# Designing a minibinder for an archaeal MCM protein

The target is minichromosome maintenance protein MCM from Methanomicrobia, possibly just one domain of it. The site is mostly loops, where exposed aromatic and aliphatic side chains lie beside a group of basic residues on strands.

Target sequence: MAYATAAETILNAVLTRGYQVHPEALKILEARGEATALAILDSFTERFPDAVVIEADHLNELLAHGADRQMPETPESGSRIRGRITQIYDGSGLIQRCPKCNRWIIDNFCMVHSDVEGVWDLRIKARLETAKERCTLIFKREATEKCAKLTLAEAKLLGEAATLARIRTALYGKQVEVLGVLLNGGNFLVKDIRER

Starting binder, 83 residues: MKKKKKKRSEEELEKELKRMYKRFSEQIKKGDPQAVKDIFDQFKAGLIKIRQAPPEERERYKERLYKFLEKMGFKGYEEFKKQ

Structure prediction before any mutation:
Amino acid sequence: MAYATAAETILNAVLTRGYQVHPEALKILEARGEATALAILDSFTERFPDAVVIEADHLNELLAHGADRQMPETPESGSRIRGRITQIYDGSGLIQRCPKCNRWIIDNFCMVHSDVEGVWDLRIKARLETAKERCTLIFKREATEKCAKLTLAEAKLLGEAATLARIRTALYGKQVEVLGVLLNGGNFLVKDIRER
Amino acid sequence: MKKKKKKRSEEELEKELKRMYKRFSEQIKKGDPQAVKDIFDQFKAGLIKIRQAPPEERERYKERLYKFLEKMGFKGYEEFKKQ
């Protein structure tokens, strides 16, 4: 089997699909690695079918819609921050996700992939205000279940509104200490949380 | 059949998409930028999907975008289309 670099594979995939690519956009694709870049190109073709040139703005838009698929797993130790939960953002609680891009969706419809068989999930997106600034907390399913004391199965029985109400009761207005990992863009991936 | 009918339909679609963009982006900009970032990105993706859709799918894709916006609490200031 002939051996090609990841960069050569990515550029060939761009050209084989009939696109030109701006140098800045190519750097973005290469920075993601071969497998991720190929998935981005498939999404690009679906979302921008009339485009001839792939530009950085196209890719930034695509990455914004699927950025949480690339969240790193929490390390064994991480940062610790303290503050008050001042908001529970929309997209918290019981949600559906697109199985192809993990995007938050409603009623089995992905804005990128159209009709899909959505997968149920739990998450929380919340604002934490500290002494100096604010940050966005992201709770994946396990952290959500732990802090809301509610499994995904139980949430499905309660429904979206009641699940969100349970989450607000557990978190809204609380002074907390949060253990987790600061991600790119300022989001904080929660590993553990406790009320102070 | 005249091509005028097809051109008029596309012009009407573009006017509708521009009006939706302006109306909802103004509502979204009034919110906390962090709270609305994902919502705005989904909204833009929906508009792109409608523009690119075959004509027979456009009404359905518009309904899906309105359903998303309504679930997020964003409503048009004008009466929604007749039910």

The binder meets the site mainly through helices 2 and 3. All structures and binding outcomes here are computed, and none has been measured experimentally. Each candidate is built from and compared with the template, the best design up to that point.

## 1. Q34M and R60F

Carrying Q34M and R60F, the binder is predicted to attach far less firmly. In the template, Q34 on helix 2 hydrogen-bonds to target T136, and R60 on helix 3 forms a salt bridge with target D115. The nonpolar replacements suit neither role, but the candidate cannot be placed reliably, so their contacts are unknown.

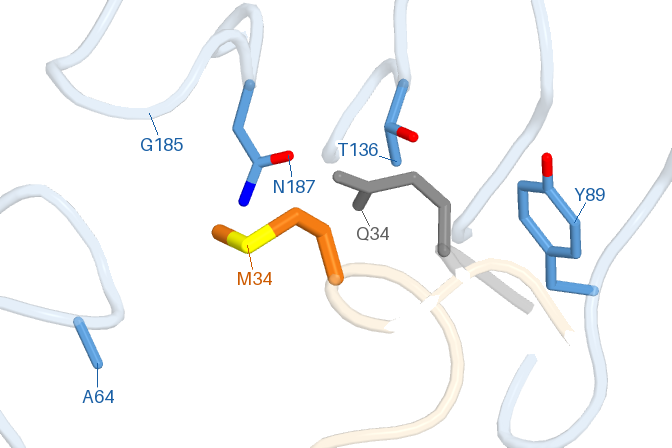
Q34M near target Y89, T136 and N187, with the old side chain gray, the new one orange and target residues blue. Here and below, any dashes link polar atoms that lie close in one sampled model; the description keeps to bonds found in a majority of the models.

## 2. R64E

Predicted binding under R64E is severely impaired. R64, on helix 3, hydrogen-bonds to the backbone of target I106 and D107 and lies against F109. No trustworthy complex emerges for the candidate. Glutamate cannot donate those hydrogen bonds and brings negative charge to an acidic loop, which probably explains the loss.

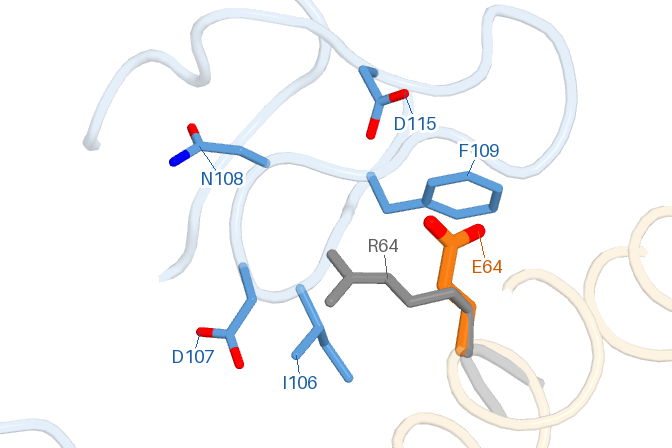
R64E overlaid on the template's pose, with target I106, D107, F109 and D115.

## 3. D32E, Y61P, L65V and K67G

Bottom line on these four swaps: much poorer predicted binding. The template's loop residue D32 pairs with target R127 and R134. On helix 3, Y61 contacts target F109 and S114, L65 grazes M111, and K67 pairs with D107. Proline and glycine could destabilize that helix, though without a dependable binding geometry this remains conjecture.

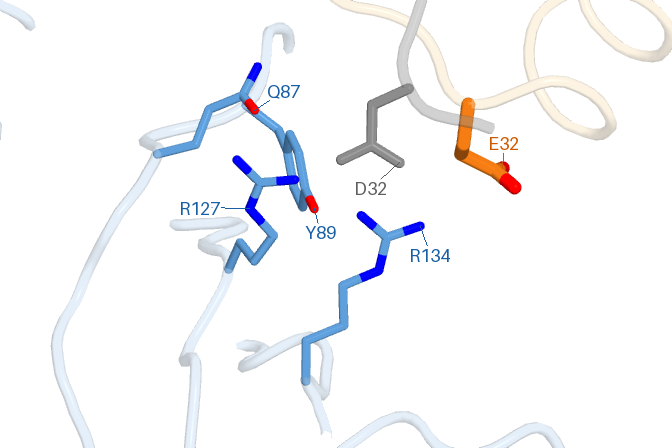
D32E overlaid on the template's pose, with target Y89, R127 and R134.

## 4. D32E and D38E

The D32E/D38E form is expected to grip the target more tightly, and becomes the template. Both acids gain one methylene. E38, on helix 2, keeps the salt bridges to target R123 and K125 and now also reaches W104. E32 trades its arginine partners for packing against target Y89. The binder shifts, losing its bond from Q34 to target T136. The added contact with aromatic rings may outweigh these losses.

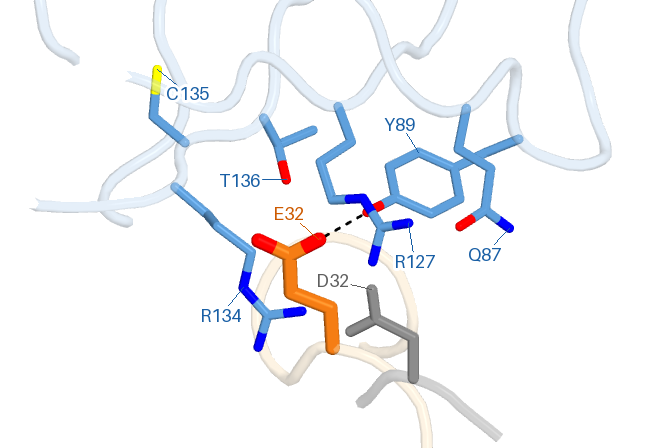
D32E with target Y89, R127, R134 and T136.

## 5. E32R, E38D, R60E and Y61K

Modelled binding by this variant trails far behind the template's. R32 brings positive charge near the target's arginines, D38 shortens the side chain that reached target W104, E60 reverses the charge facing target D115, and K61 removes a ring from target F109. Any of these could hurt, and the candidate's position is too uncertain to tell which does.

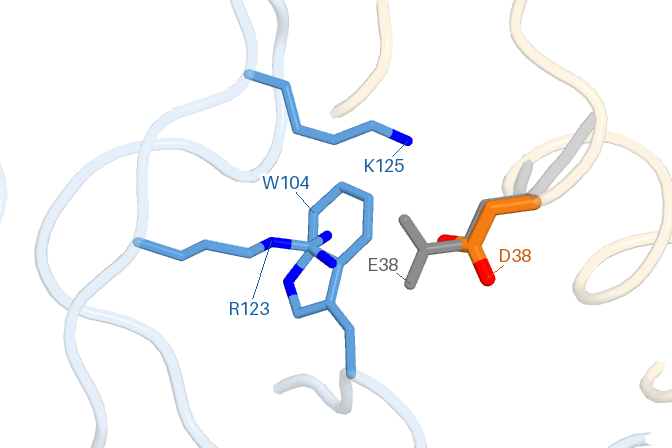
E38D overlaid on the template's pose, with target W104, R123 and K125.

## 6. K30G

Carrying K30G, the binder is predicted to attach more firmly, and the swap is kept. Neither residue at this loop position touches the target consistently, though binder Q42 gains a hydrogen bond to target R103. The effect seems indirect: glycine may ease the turn into helix 2, or losing a positive charge may help near a basic patch.

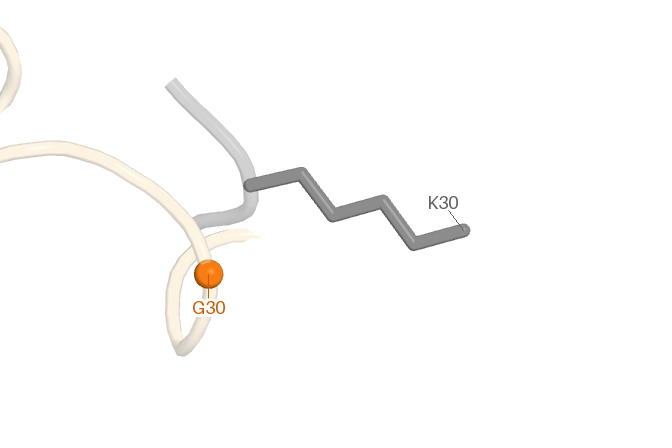
K30G, with no target residue close enough to be drawn.

## 7. Q42N and K49L

Computed binding under Q42N and K49L is improved, and both helix 2 swaps enter the template. N42 keeps the hydrogen bond to target R103 but drops the one to the W104 backbone. K49 hydrogen-bonded to target S114 and the V112 backbone; L49 gives up those bonds and adds F109 to its packing against M111 and S114. Leucine plausibly suits this greasy patch, although its contribution is not isolated.

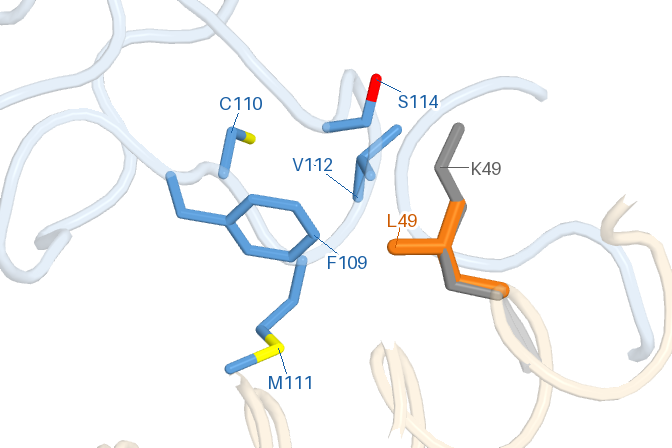
K49L with target F109, M111, V112 and S114, the old binder overlaid on the new pose.

## 8. E38D, R60D, F68Y and M72Y

Bottom line on this set: much poorer predicted binding. D38 keeps its salt bridges but loses target W104 and H65, and sits near the like-charged target D50. D60 loses the pairing with target D115. On helix 3, Y68 adds target I106 to its M111 contact, while Y72 exchanges target I106 for D90 and hydrogen-bonds to W104. The two aspartates are the likelier liabilities.

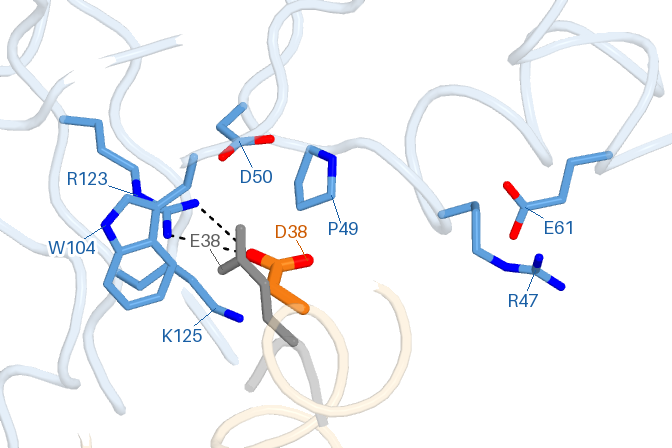
E38D with target D50, W104, R123 and K125.

## 9. A35F, E38H, I48K and Q52I

This form, with four helix 2 swaps, is expected to grip far less tightly. H38 still touches target W104 but forfeits the salt bridges to R123 and K125, a plausible major cost. Small A35 rested against target Y89, whereas bulky F35 meets D90. Binder positions 48 and 52 lose only glancing contact with target D50.

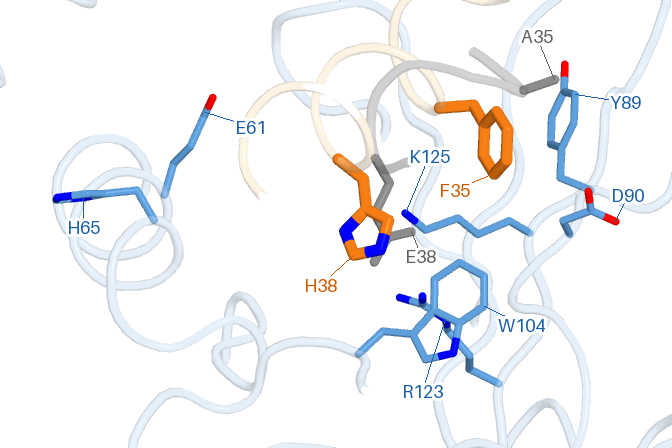
E38H and A35F with target Y89, D90, W104, R123 and K125.

## 10. I28L and R64K

Modelled binding by the I28L/R64K variant trails the template's. Position 28, on helix 1, has no persistent target contact either way. K64 retains the charge and the packing against target F109, but the backbone bonds to I106 and D107 disappear and the binder shifts. Together with R64E, this suggests that arginine's branched array of hydrogen-bond donors matters beyond its charge.

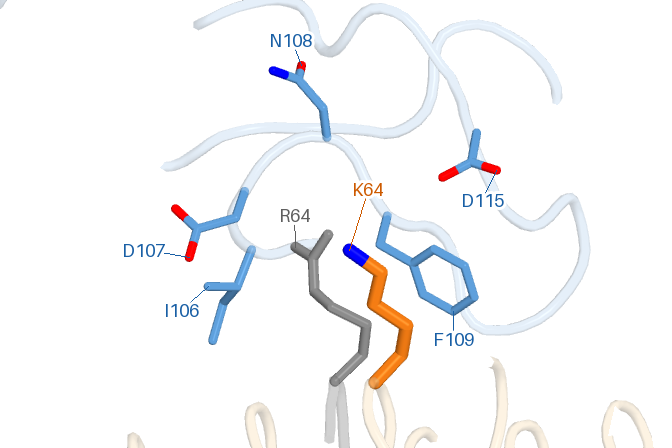
R64K with target I106, D107, F109 and D115.

## 11. S9N, Q34E, M72Y and F80L

Carrying these swaps, the binder is predicted to attach more firmly, and all four join the template. E34 lies against target Y89, where Q34 touched T136, and its charge may suit the basic strands nearby. Y72 packs against target W104 and D90, where methionine touched W104 and I106. Binder N42 also gains the target's W104 backbone and M111. Positions 9 and 80, on helices 1 and 4, stay clear of the interface. No single swap can take the credit.

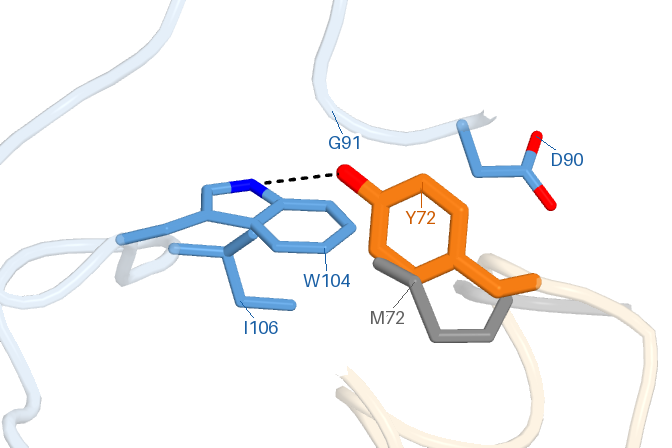
M72Y with target D90, G91, W104 and I106.

## 12. E32Q and N42Y

Predicted binding under E32Q and N42Y is impaired. In this template, E32 forms salt bridges with target R127 and R134 and hydrogen-bonds to Y89; neutral Q32 manages only a hydrogen bond to R127. Y42 keeps target M111 but exchanges bonds to R103 and the W104 backbone for one to the F109 backbone. The binder shifts, perhaps to accommodate the ring.

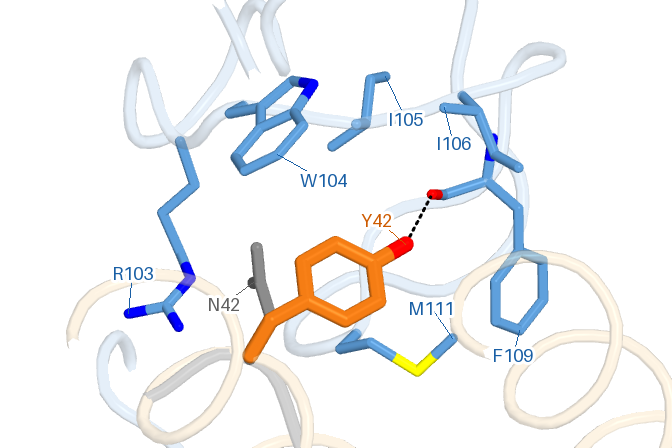
N42Y with target R103, W104, F109 and M111, the old binder overlaid on the new pose.

## 13. R64Y and K67Y

Bottom line on R64Y and K67Y: much poorer predicted binding. Y64 still bonds to the target backbone, at I106 and F109 instead of I106 and D107, and adds packing against M111. Y67 keeps target I106 but replaces the D107 salt bridge with a hydrogen bond. Contacts remain plentiful, so the loss may reflect removing two positive charges beside an acidic loop.

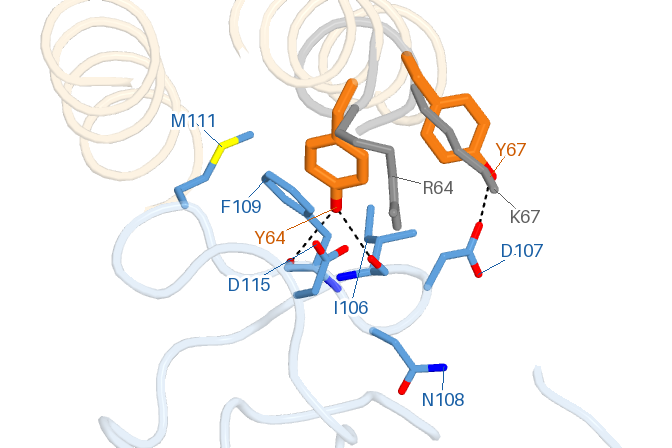
R64Y and K67Y with target I106, D107, F109 and M111.

## 14. E32Q and R60Q

The E32Q/R60Q form is expected to grip far less tightly. Q32 no longer holds target Y89, R127 or R134, and Q60 only brushes target D115. New salt bridges, from binder D41 to target R103 and binder R64 to target D115, apparently cannot compensate for neutralizing both ends of the interface.

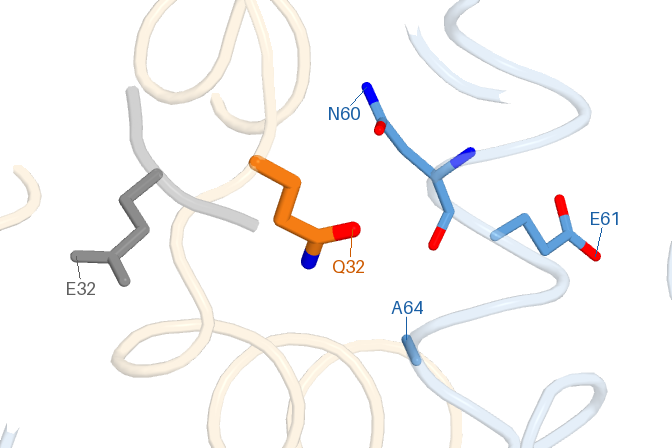
E32Q with target N60, E61 and A64, the old binder overlaid on the new pose.

## 15. K71T

Modelled binding by the K71T variant trails the template's. On helix 3, threonine keeps the contact with target I106 but, being short and neutral, loses the salt bridge to E160. Binder N42 and F68 also lose contacts with target W104. This lone swap supports a role for lysine's reach and charge.

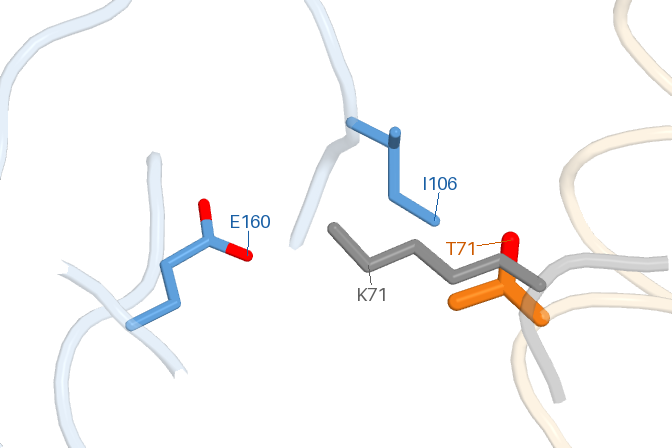
K71T with target I106 and E160.

## 16. E32W

Carrying E32W, the binder is predicted to attach less firmly. Tryptophan finds no lasting replacement for glutamate's contacts with target Y89, R127 and R134, and binder E34 leaves Y89 too. As the glutamine variants also suggest, this loop position seems to need an acid.

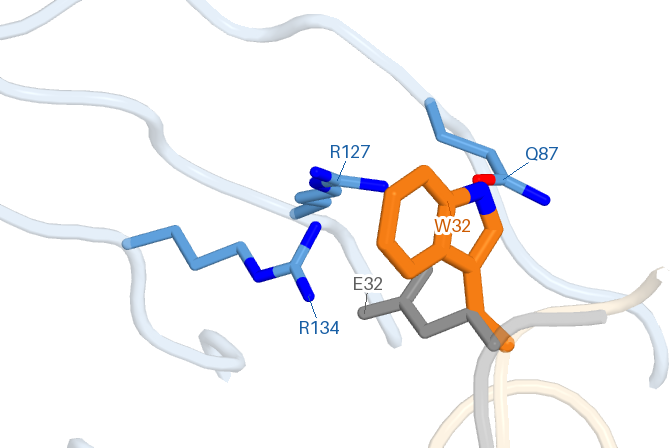
E32W with target Q87, R127 and R134, the old binder overlaid on the new pose.

## What this target wants from a binder

The best design is candidate 11, which carries S9N, K30G, D32E, Q34E, D38E, Q42N, K49L, M72Y and F80L. Its interface is modelled with confidence, and its predicted binding is far better than the starting binder's.

Final sequence: MKKKKKKRNEEELEKELKRMYKRFSEQIKGGEPEAVKEIFDNFKAGLILIRQAPPEERERYKERLYKFLEKYGFKGYEELKKQ

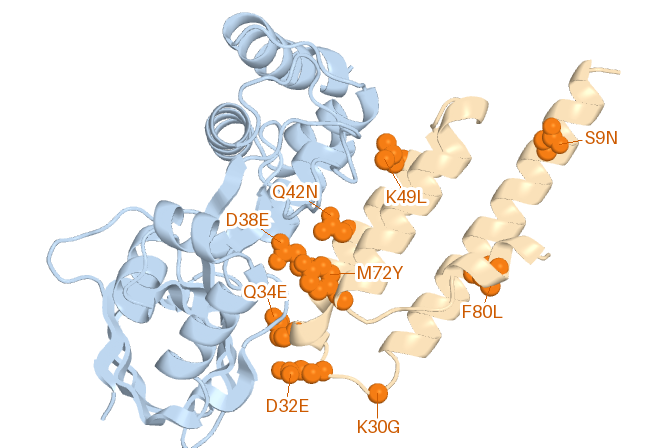
The final complex, with the target pale blue, the binder pale orange and side chains that differ from the start as orange spheres.

The predictions favor acids facing the target's basic strands: binder E32 for R127 and R134, and binder E38 for R123 and K125. Glutamate also reaches the nearby rings of target Y89 and W104. Just before these acids, glycine is favored over lysine at binder position 30.

Along helix 3, they favor positive charge: binder R60 for target D115, K67 for D107 and K71 for E160, with binder R64 bonding to the target's loop backbone. Single swaps support R64 and K71, while the evidence for R60 and K67 comes from combinations.

Between the charges, the best model covers target W104, I106, F109 and M111 with binder I39, L49, Y61, F68 and Y72, and a compact N42 supplies hydrogen bonds. The predictions argue against neutralizing or reversing the paired charges, replacing R64 even with lysine, or trading salt bridges for aromatic bulk.